The starting design is a nanobody (VHH) directed at a DUF1918 domain-containing protein from a Microthrixaceae bacterium. All structures and binding effects described here are computed predictions, not laboratory measurements.

Target sequence: MASESAPSTFKAHQKVVAAVDLPDVPAGTRGKVMMRTGFSWIRYRVRFDNGVEVPWLDDRHLVAVGEYEAPAEEAGEPTGAGA

Starting design: QVQLVESGGGLVQAGGSLRLSCAASGSISNILERGWYRQAPGKQRELVAAIHYFGLTHYADSVKGRFTISRDNAKNTVYLQMNSLKPGDTAVYYCNLIDDYDYKPYFYWGQGTQVTVSS

The two are predicted to dock like this:
């Protein structure tokens, strides 16, 4: 797993997912960026779908919707066996 | 309505150490971040170190491995331990406090403390 990827940036109102466990927000919980602050090190306030709003997150805590990889290791997707 | 008072600055030889302190007082709601910035003459103010309310730290690349931010929440005080100081660390150091009030961040700054590193 490449861990040296460039940091992501998110726009106001962008849908995001908690990339790690946050205070009262399990990893994988979806949310929306409510505010962003900063220039070179951007911090976000996110309202998560579980009703929790977490202020002052940075790009290490968030991923875009659709980019989240659940920790379930090999919950193998059903494949068309015998295609 | 929040007051920040820095202390611990001064003159030190290159290779030396200093420890800065920043005590907060006044009407504080919910601290989001405590940090240290610095500004040399003719330069822009730059982030040096910050500590997030749930403990995550961030450092400028130029100070990683030499500076350490820490806090004592019971005293509303944040510290910057500065080791292996270089002449390029000479600047006025400002602490800040970011307070979350009514879902908005409010930024408070100290008046600054001079750090001078002689060669």
């Amino acid at each position: 797993m490449a861990s040296e990827s460039a940091p992501s940036t998110f726009k106001a109102h962008q849908k995001v997912v908690a990339a790690v466990d946050l205070p009262d927000v399990p990893a994988g919980t979806r949310g929306k960026v409510m505010m962003r602050t900063g220039f070179s090190w951007i911090r976000y306030r996110v309202r998560f779908d579980n009703g929790v709003e977490v202020p002052w997150l940075d790009d290490r805590h968030l991923v875009a919707v659709g980019e989240y990889e659940a920790p379930a290791e090999e919950a193998g997707e059903p494949t068309g066996a015998g295609a | 309505q929040v007051q920040l008072v820095e202390s611990g600055g001064g003159l030190v030889q290159a290779g030396g150490s200093l420890r800065l302190s920043c005590a907060a007082s006044g009407s504080i709601s919910n601290i989001l971040e405590r940090g240290w910035y610095r500004q040399a003459p003719g330069k822009q103010r730059e982030l040096v170190a910050a500590i997030h309310y749930f403990g995550l730290t961030h450092y400028a690349d130029s100070v990683k491995g030499r500076f350490t931010i820490s806090r004592d929440n019971a005293k509303n005080t944040v510290y910057l331990q500065m080791n292996s100081l270089k002449p390029g660390d000479t600047a006025v150091y400002y602490c800040n406090l970011i307070d979350d009030y009514d879902y908005k961040p409010y930024f408070y700054w100290g008046q600054g403390t001079q750090v001078t590193v002689s060669s």

Numbering is sequential along each chain and follows no antibody scheme. The binder gathers around two target tryptophans. Target W56, on a strand, is surrounded by binder L32 and E33 (CDR1), H52 (CDR2), and I98, P105 and F107 (CDR3). Target W41, in a loop, rests against binder L47, A50 and H58. Binder E33 and D100 form salt bridges with target R43 and R45, respectively. Each variant is made from the baseline, the best design so far, and its swaps carry forward only if it improves on that design.

## Variant 1

The predicted binding outcome for A50->I, F54->L and F107->W, relative to the starting design, is a gain. Binder I50 offers target W41 a larger hydrophobic side chain, although binder L47 loses that contact. Binder L54 keeps target P23 but releases L57, and binder W107 keeps target W56 but releases T37. Binder H52 also reaches target H61. These mixed changes do not clearly explain the gain. All three swaps enter the baseline.

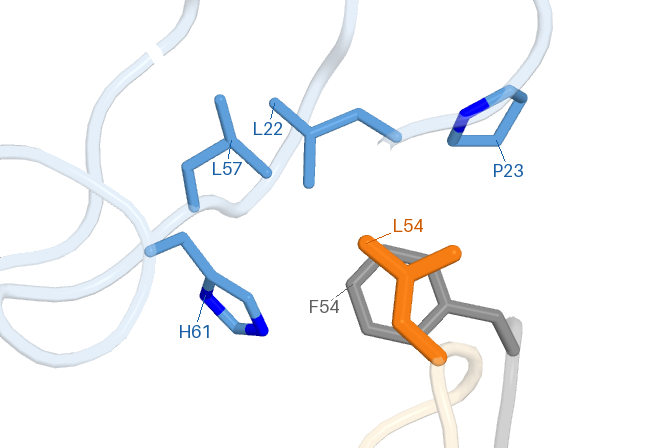
F54->L near target L22, P23, L57 and H61, with the old side chain gray, the new one orange and target residues blue. The close-ups each come from a single predicted structure, whose polar contacts are dashed; only those that persist from model to model count as bonds in the text.

## Variant 2

For P105->H with W107->Y, the prediction is better binding. Binder P105 touched only target W56, whereas H105 also meets target M35 and T37 and hydrogen-bonds to the latter, which a proline side chain cannot do. The smaller binder Y107 only grazes target T37 and W56, and binder Y103 gains a hydrogen bond to target E53. The added polar pairing plausibly helps, and both swaps are kept.

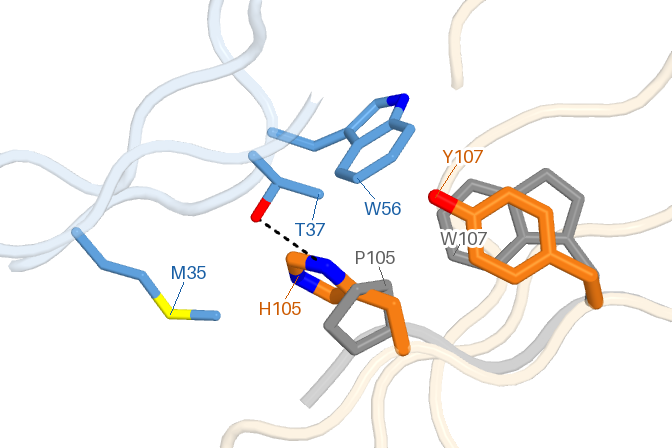
P105->H and W107->Y beside target M35, T37 and W56.

## Variant 3

As for L54->I and Y103->N, the nanobody is predicted to bind far worse. In the baseline, binder L54 touches target P23, while binder Y103 lies against target R45 and hydrogen-bonds to target E53. Asparagine may be too short to replace that tyrosine, but the variant cannot be placed reliably, so its contacts are unknown.

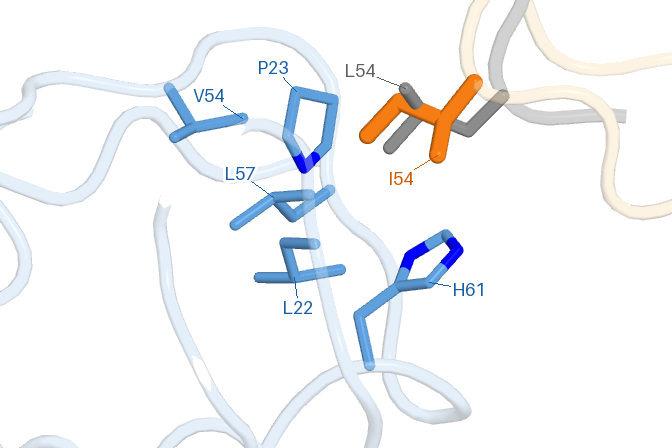
L54->I with target L22, P23, V54, L57 and H61.

## Variant 4

Against the baseline, the computed outcome for I50->A, Y53->W and I98->V is a large loss. Binder W53 keeps the hydrogen bond to the target P55 backbone and extends to target P23 and V54. Binder A50 and V98, though smaller, still touch target W41 and W56, respectively. In CDR3, binder Y103 and H105 lose their hydrogen bonds to the target, suggesting that the loop is less well seated.

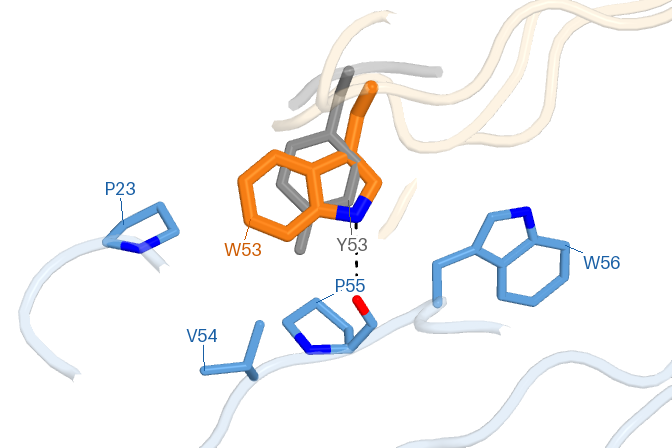
Y53->W beside target P23, V54, P55 and W56.

## Variant 5

With Y53->W and I98->V alone, the model predicts far worse binding. No dependable arrangement emerges to show what becomes of the contacts of binder Y53 with target P55 and W56, or of binder I98 with target W56. Retaining binder I50 therefore does not rescue this pair of swaps.

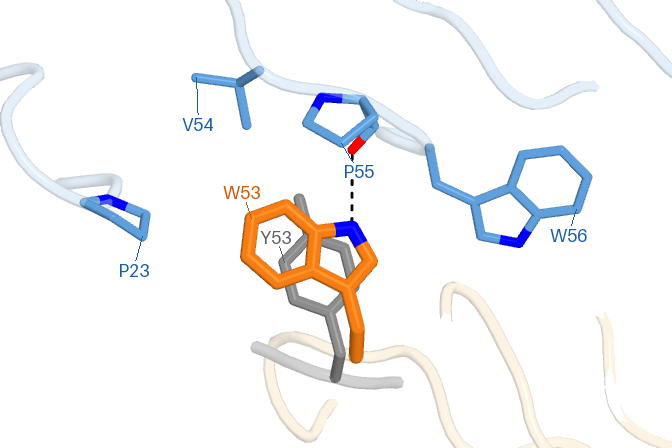
Y53->W shown with target P23, V54, P55 and W56.

## Variant 6

As for N30->S, H52->T and Y53->W, predicted binding ends up worse. Binder position 30 makes no persistent contact before or after. Binder W53 again spreads onto target P23 and V54. Binder T52 stays against target W56 but lacks the histidine's hydrogen bond to that residue's backbone and its contact with target H61, losses that may go uncompensated here.

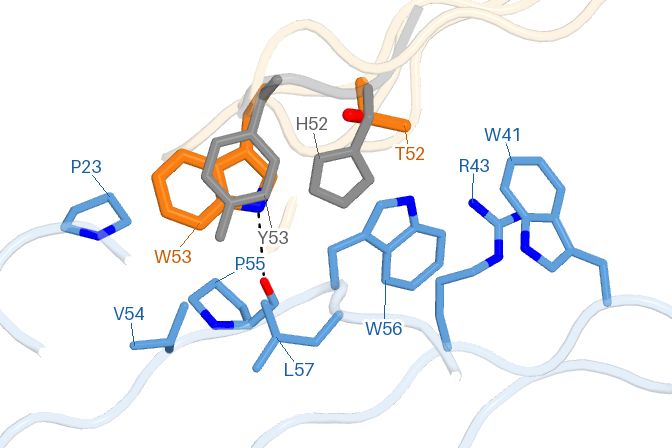
Y53->W and H52->T among target P23, W41, V54, P55 and W56.

## Variant 7

The modelled outcome for T57->D, H58->F and I98->F is a large loss of binding. In the baseline, the binder T57 backbone hydrogen-bonds to target R60, binder H58 meets target W41, and binder I98 meets target W56. The variant has no trustworthy placement. A rigid phenyl ring crowding target W56 is one possible cause.

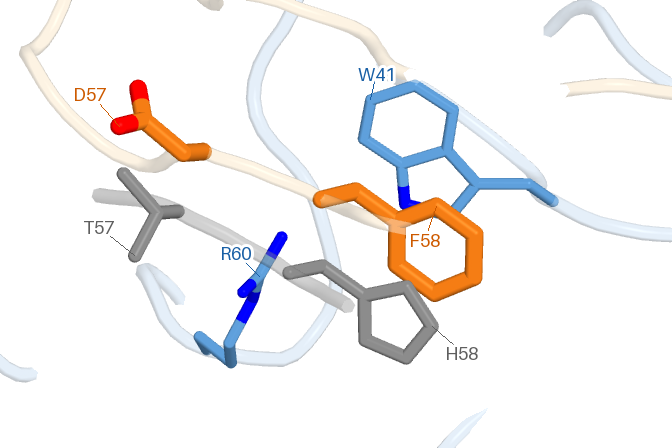
H58->F and T57->D near target W41 and R60.

## Variant 8

For I50->A, H52->T and Y53->W, the prediction is stronger binding. Binder T52 gives up the histidine's hydrogen bond but now touches both target W41 and W56, while binder W53 covers target P23, V54 and P55. Binder A50 stays on target W41, binder L47 regains it, and binder E33 settles against both target tryptophans.

Variant 6 shares the swaps at 52 and 53 but has binder I50 and S30. Since position 30 lies outside the interface, the comparison suggests that small residues at 50 and 52 together make room for target W41. This becomes the baseline, with position 50 back to alanine.

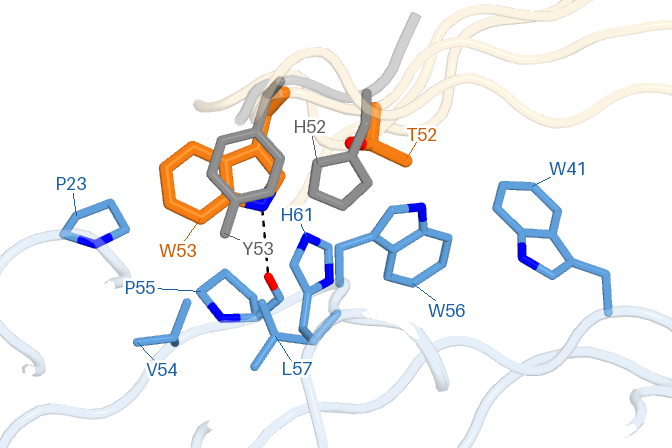
Y53->W and H52->T with target P23, W41, V54, P55 and W56.

## Variant 9

As for L32->F and D100->Y, the design is expected to bind far worse. Neutral binder Y100 loses the salt bridge to target R45, instead touching target P23 and hydrogen-bonding to target D24. Binder F32 trades target P55 for P23 and V54. The nanobody shifts, and its E33 loses its hold on both target tryptophans. The new contacts apparently cannot replace the original anchors.

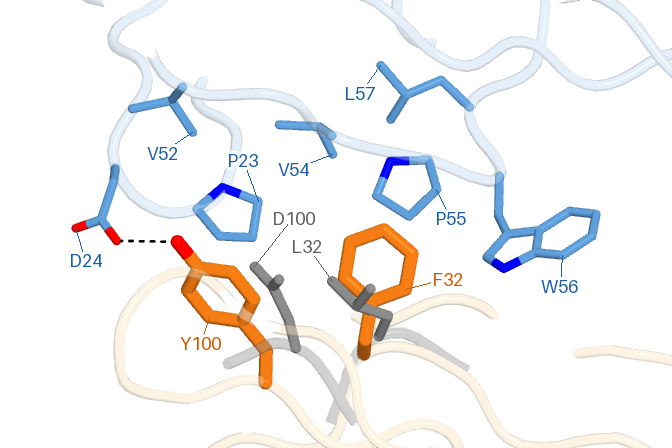
L32->F and D100->Y near target P23, D24, V54, P55 and W56, with the old binder overlaid on the new pose.

## Variant 10

Relative to the baseline, L54->H with Y103->H gives a large predicted loss. Binder H54 leaves target P23 for a hydrogen bond with target H61. Binder H103 only brushes target R45 and E53, without the tyrosine's hydrogen bond. As in variant 3, both positions change together, so the cost could reflect lost hydrophobic contact at 54, shorter reach at 103, or both.

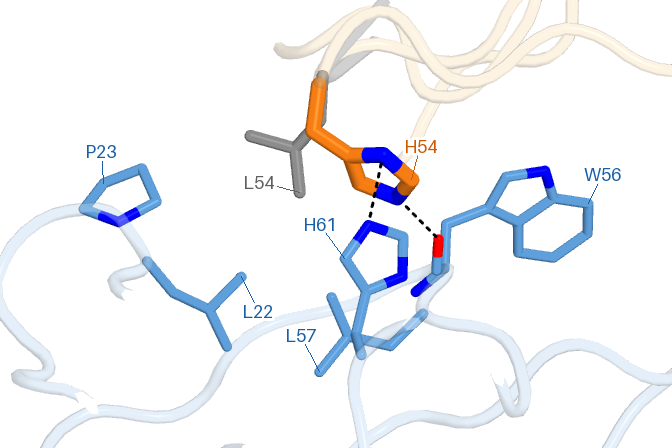
L54->H beside target L22, P23, W56, L57 and H61.

## Variant 11

The L32->Y and H58->Y variant is computed to bind far worse. Both tyrosines keep their predecessors' partners, binder Y32 on target P55 and W56 and binder Y58 on target W41. However, binder E33 loses its contact with target W41 and its hydrogen bond to target W56, so the added bulk may disturb the central fit.

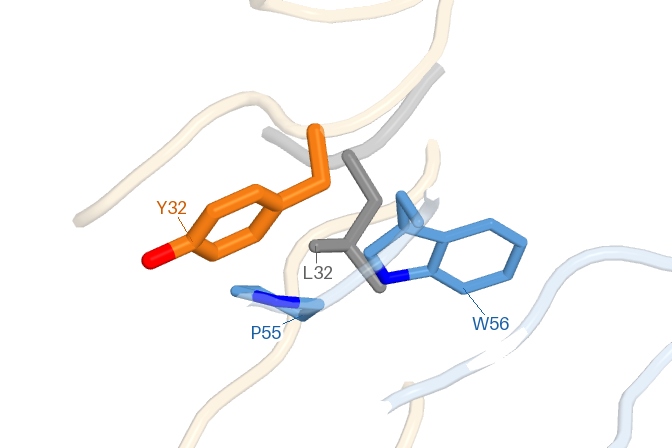
L32->Y next to target P55 and W56.

## Variant 12

As for T52->A and L56->S, modelled binding ends up weaker. Binder A52 scarcely reaches the two target tryptophans that threonine contacted. Binder S56 only skims target D58, R60 and H61, where leucine had rested, and binder L47 comes off target W41. The shorter side chains probably leave the interface underfilled.

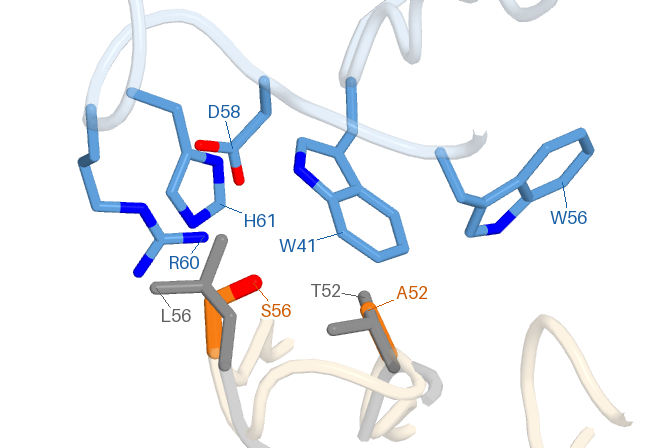
L56->S and T52->A with target W41, W56, D58, R60 and H61.

## Variant 13

The predicted outcome for L32->W and W53->Y is a large loss. Despite its size, binder W32 makes only marginal contact with target W56 and none with P55. Binder Y53 touches target W56 but abandons the P23, V54 and P55 patch and its backbone hydrogen bond. Binder E33 again loses its hydrogen bond to target W56. Tyrosine at 53 reached target P55 in earlier baselines, which makes bulk at 32 a plausible contributor.

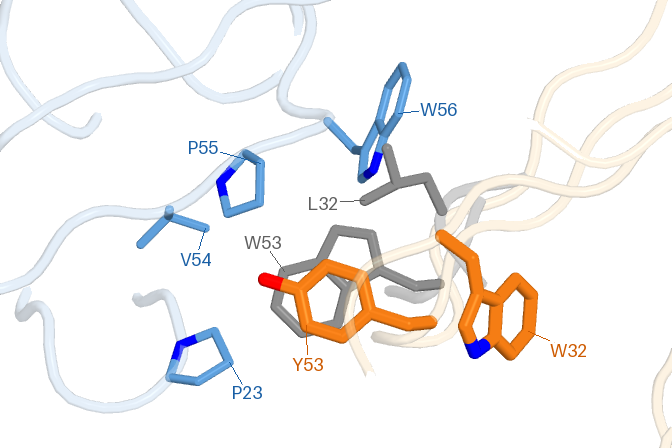
W53->Y and L32->W near target P23, V54, P55 and W56.

## Variant 14

With T52->L, L56->N and I98->D, the prediction is much weaker binding, and the model settles on no clear complex. Aspartate at binder 98 would put a charge where isoleucine met the ring of target W56. Leucine at 52 might crowd the target tryptophans, and asparagine at 56 offers less nonpolar surface to target R60 and H61. These possibilities cannot be separated.

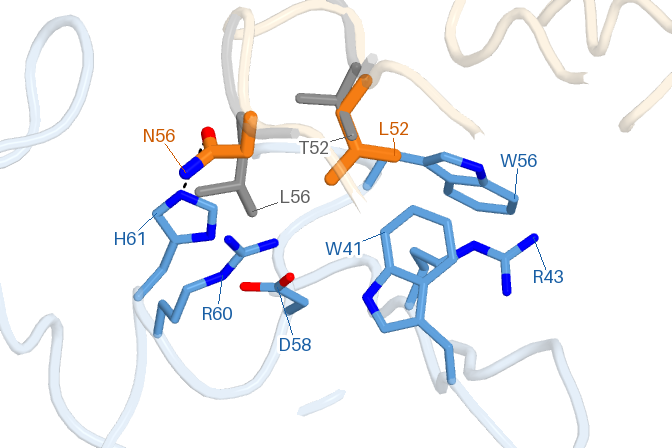
T52->L and L56->N among target W41, R43, W56, D58, R60 and H61.

## Variant 15

As for L32->Y and L56->F, the nanobody is predicted to bind worse. Binder Y32 retains target P55 and W56 and adds a hydrogen bond to target R45. Binder F56 meets target D58, R60 and H61, as leucine did. The contacts do not explain the loss.

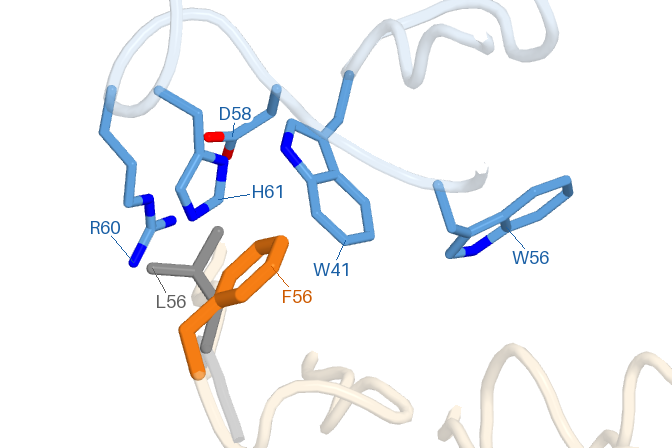
L56->F beside target W41, W56, D58, R60 and H61.

## Variant 16

Compared with the baseline, the computed outcome for L32->E, A50->F and I98->F is a large loss. No reliable binding geometry results. By inference, glutamate suits target P55 and W56 less well than leucine, while phenylalanines at binder 50 and 98 may overfill the spaces beside target W41 and W56.

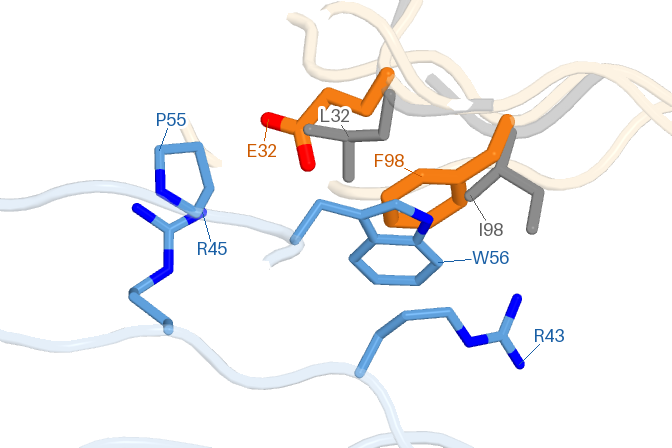
L32->E and I98->F near target R43, R45, P55 and W56, with the variant overlaid on the earlier design's pose.

## Final design and target preferences

The best design is variant 8, which has a confidently modelled interface and is predicted to bind far better than the start. Its net swaps are H52->T, Y53->W, F54->L, P105->H and F107->Y.

Final design: QVQLVESGGGLVQAGGSLRLSCAASGSISNILERGWYRQAPGKQRELVAAITWLGLTHYADSVKGRFTISRDNAKNTVYLQMNSLKPGDTAVYYCNLIDDYDYKHYYYWGQGTQVTVSS

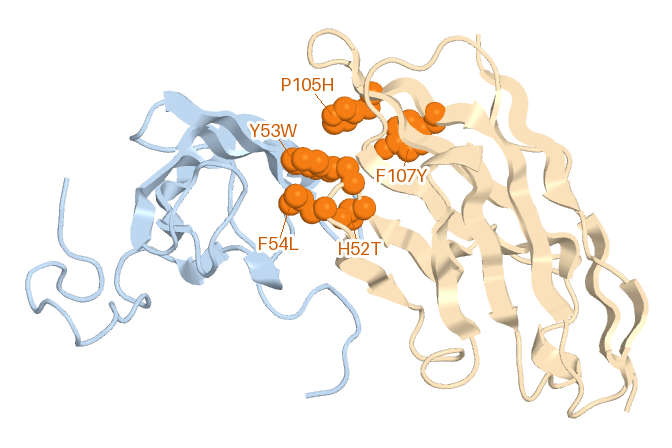
The whole final complex, with the target pale blue, the binder pale orange and side chains that differ from the start as orange spheres.

The predictions favor a close fit around target W41 and W56. On the binder, this means aliphatic L32 and I98 against target W56, L47 and H58 against target W41, and compact A50 and T52 combined with a broad W53 across target P23, V54 and P55. Binder leucines at 54 and 56 cover target P23 and the target D58, R60 and H61 patch, respectively.

Around this core, the predictions favor acidic binder E33 and D100 opposite target R43 and R45, with binder Y103 and H105 hydrogen-bonding to target E53 and T37. They disfavor variants with aromatic or charged residues at binder 32, replacements of I98 or D100, shorter side chains at 103, or joint trimming of 52 and 56. Because every variant combines swaps, these preferences are best read as combinations, in which new contacts are favored when the central packing and polar anchors also survive.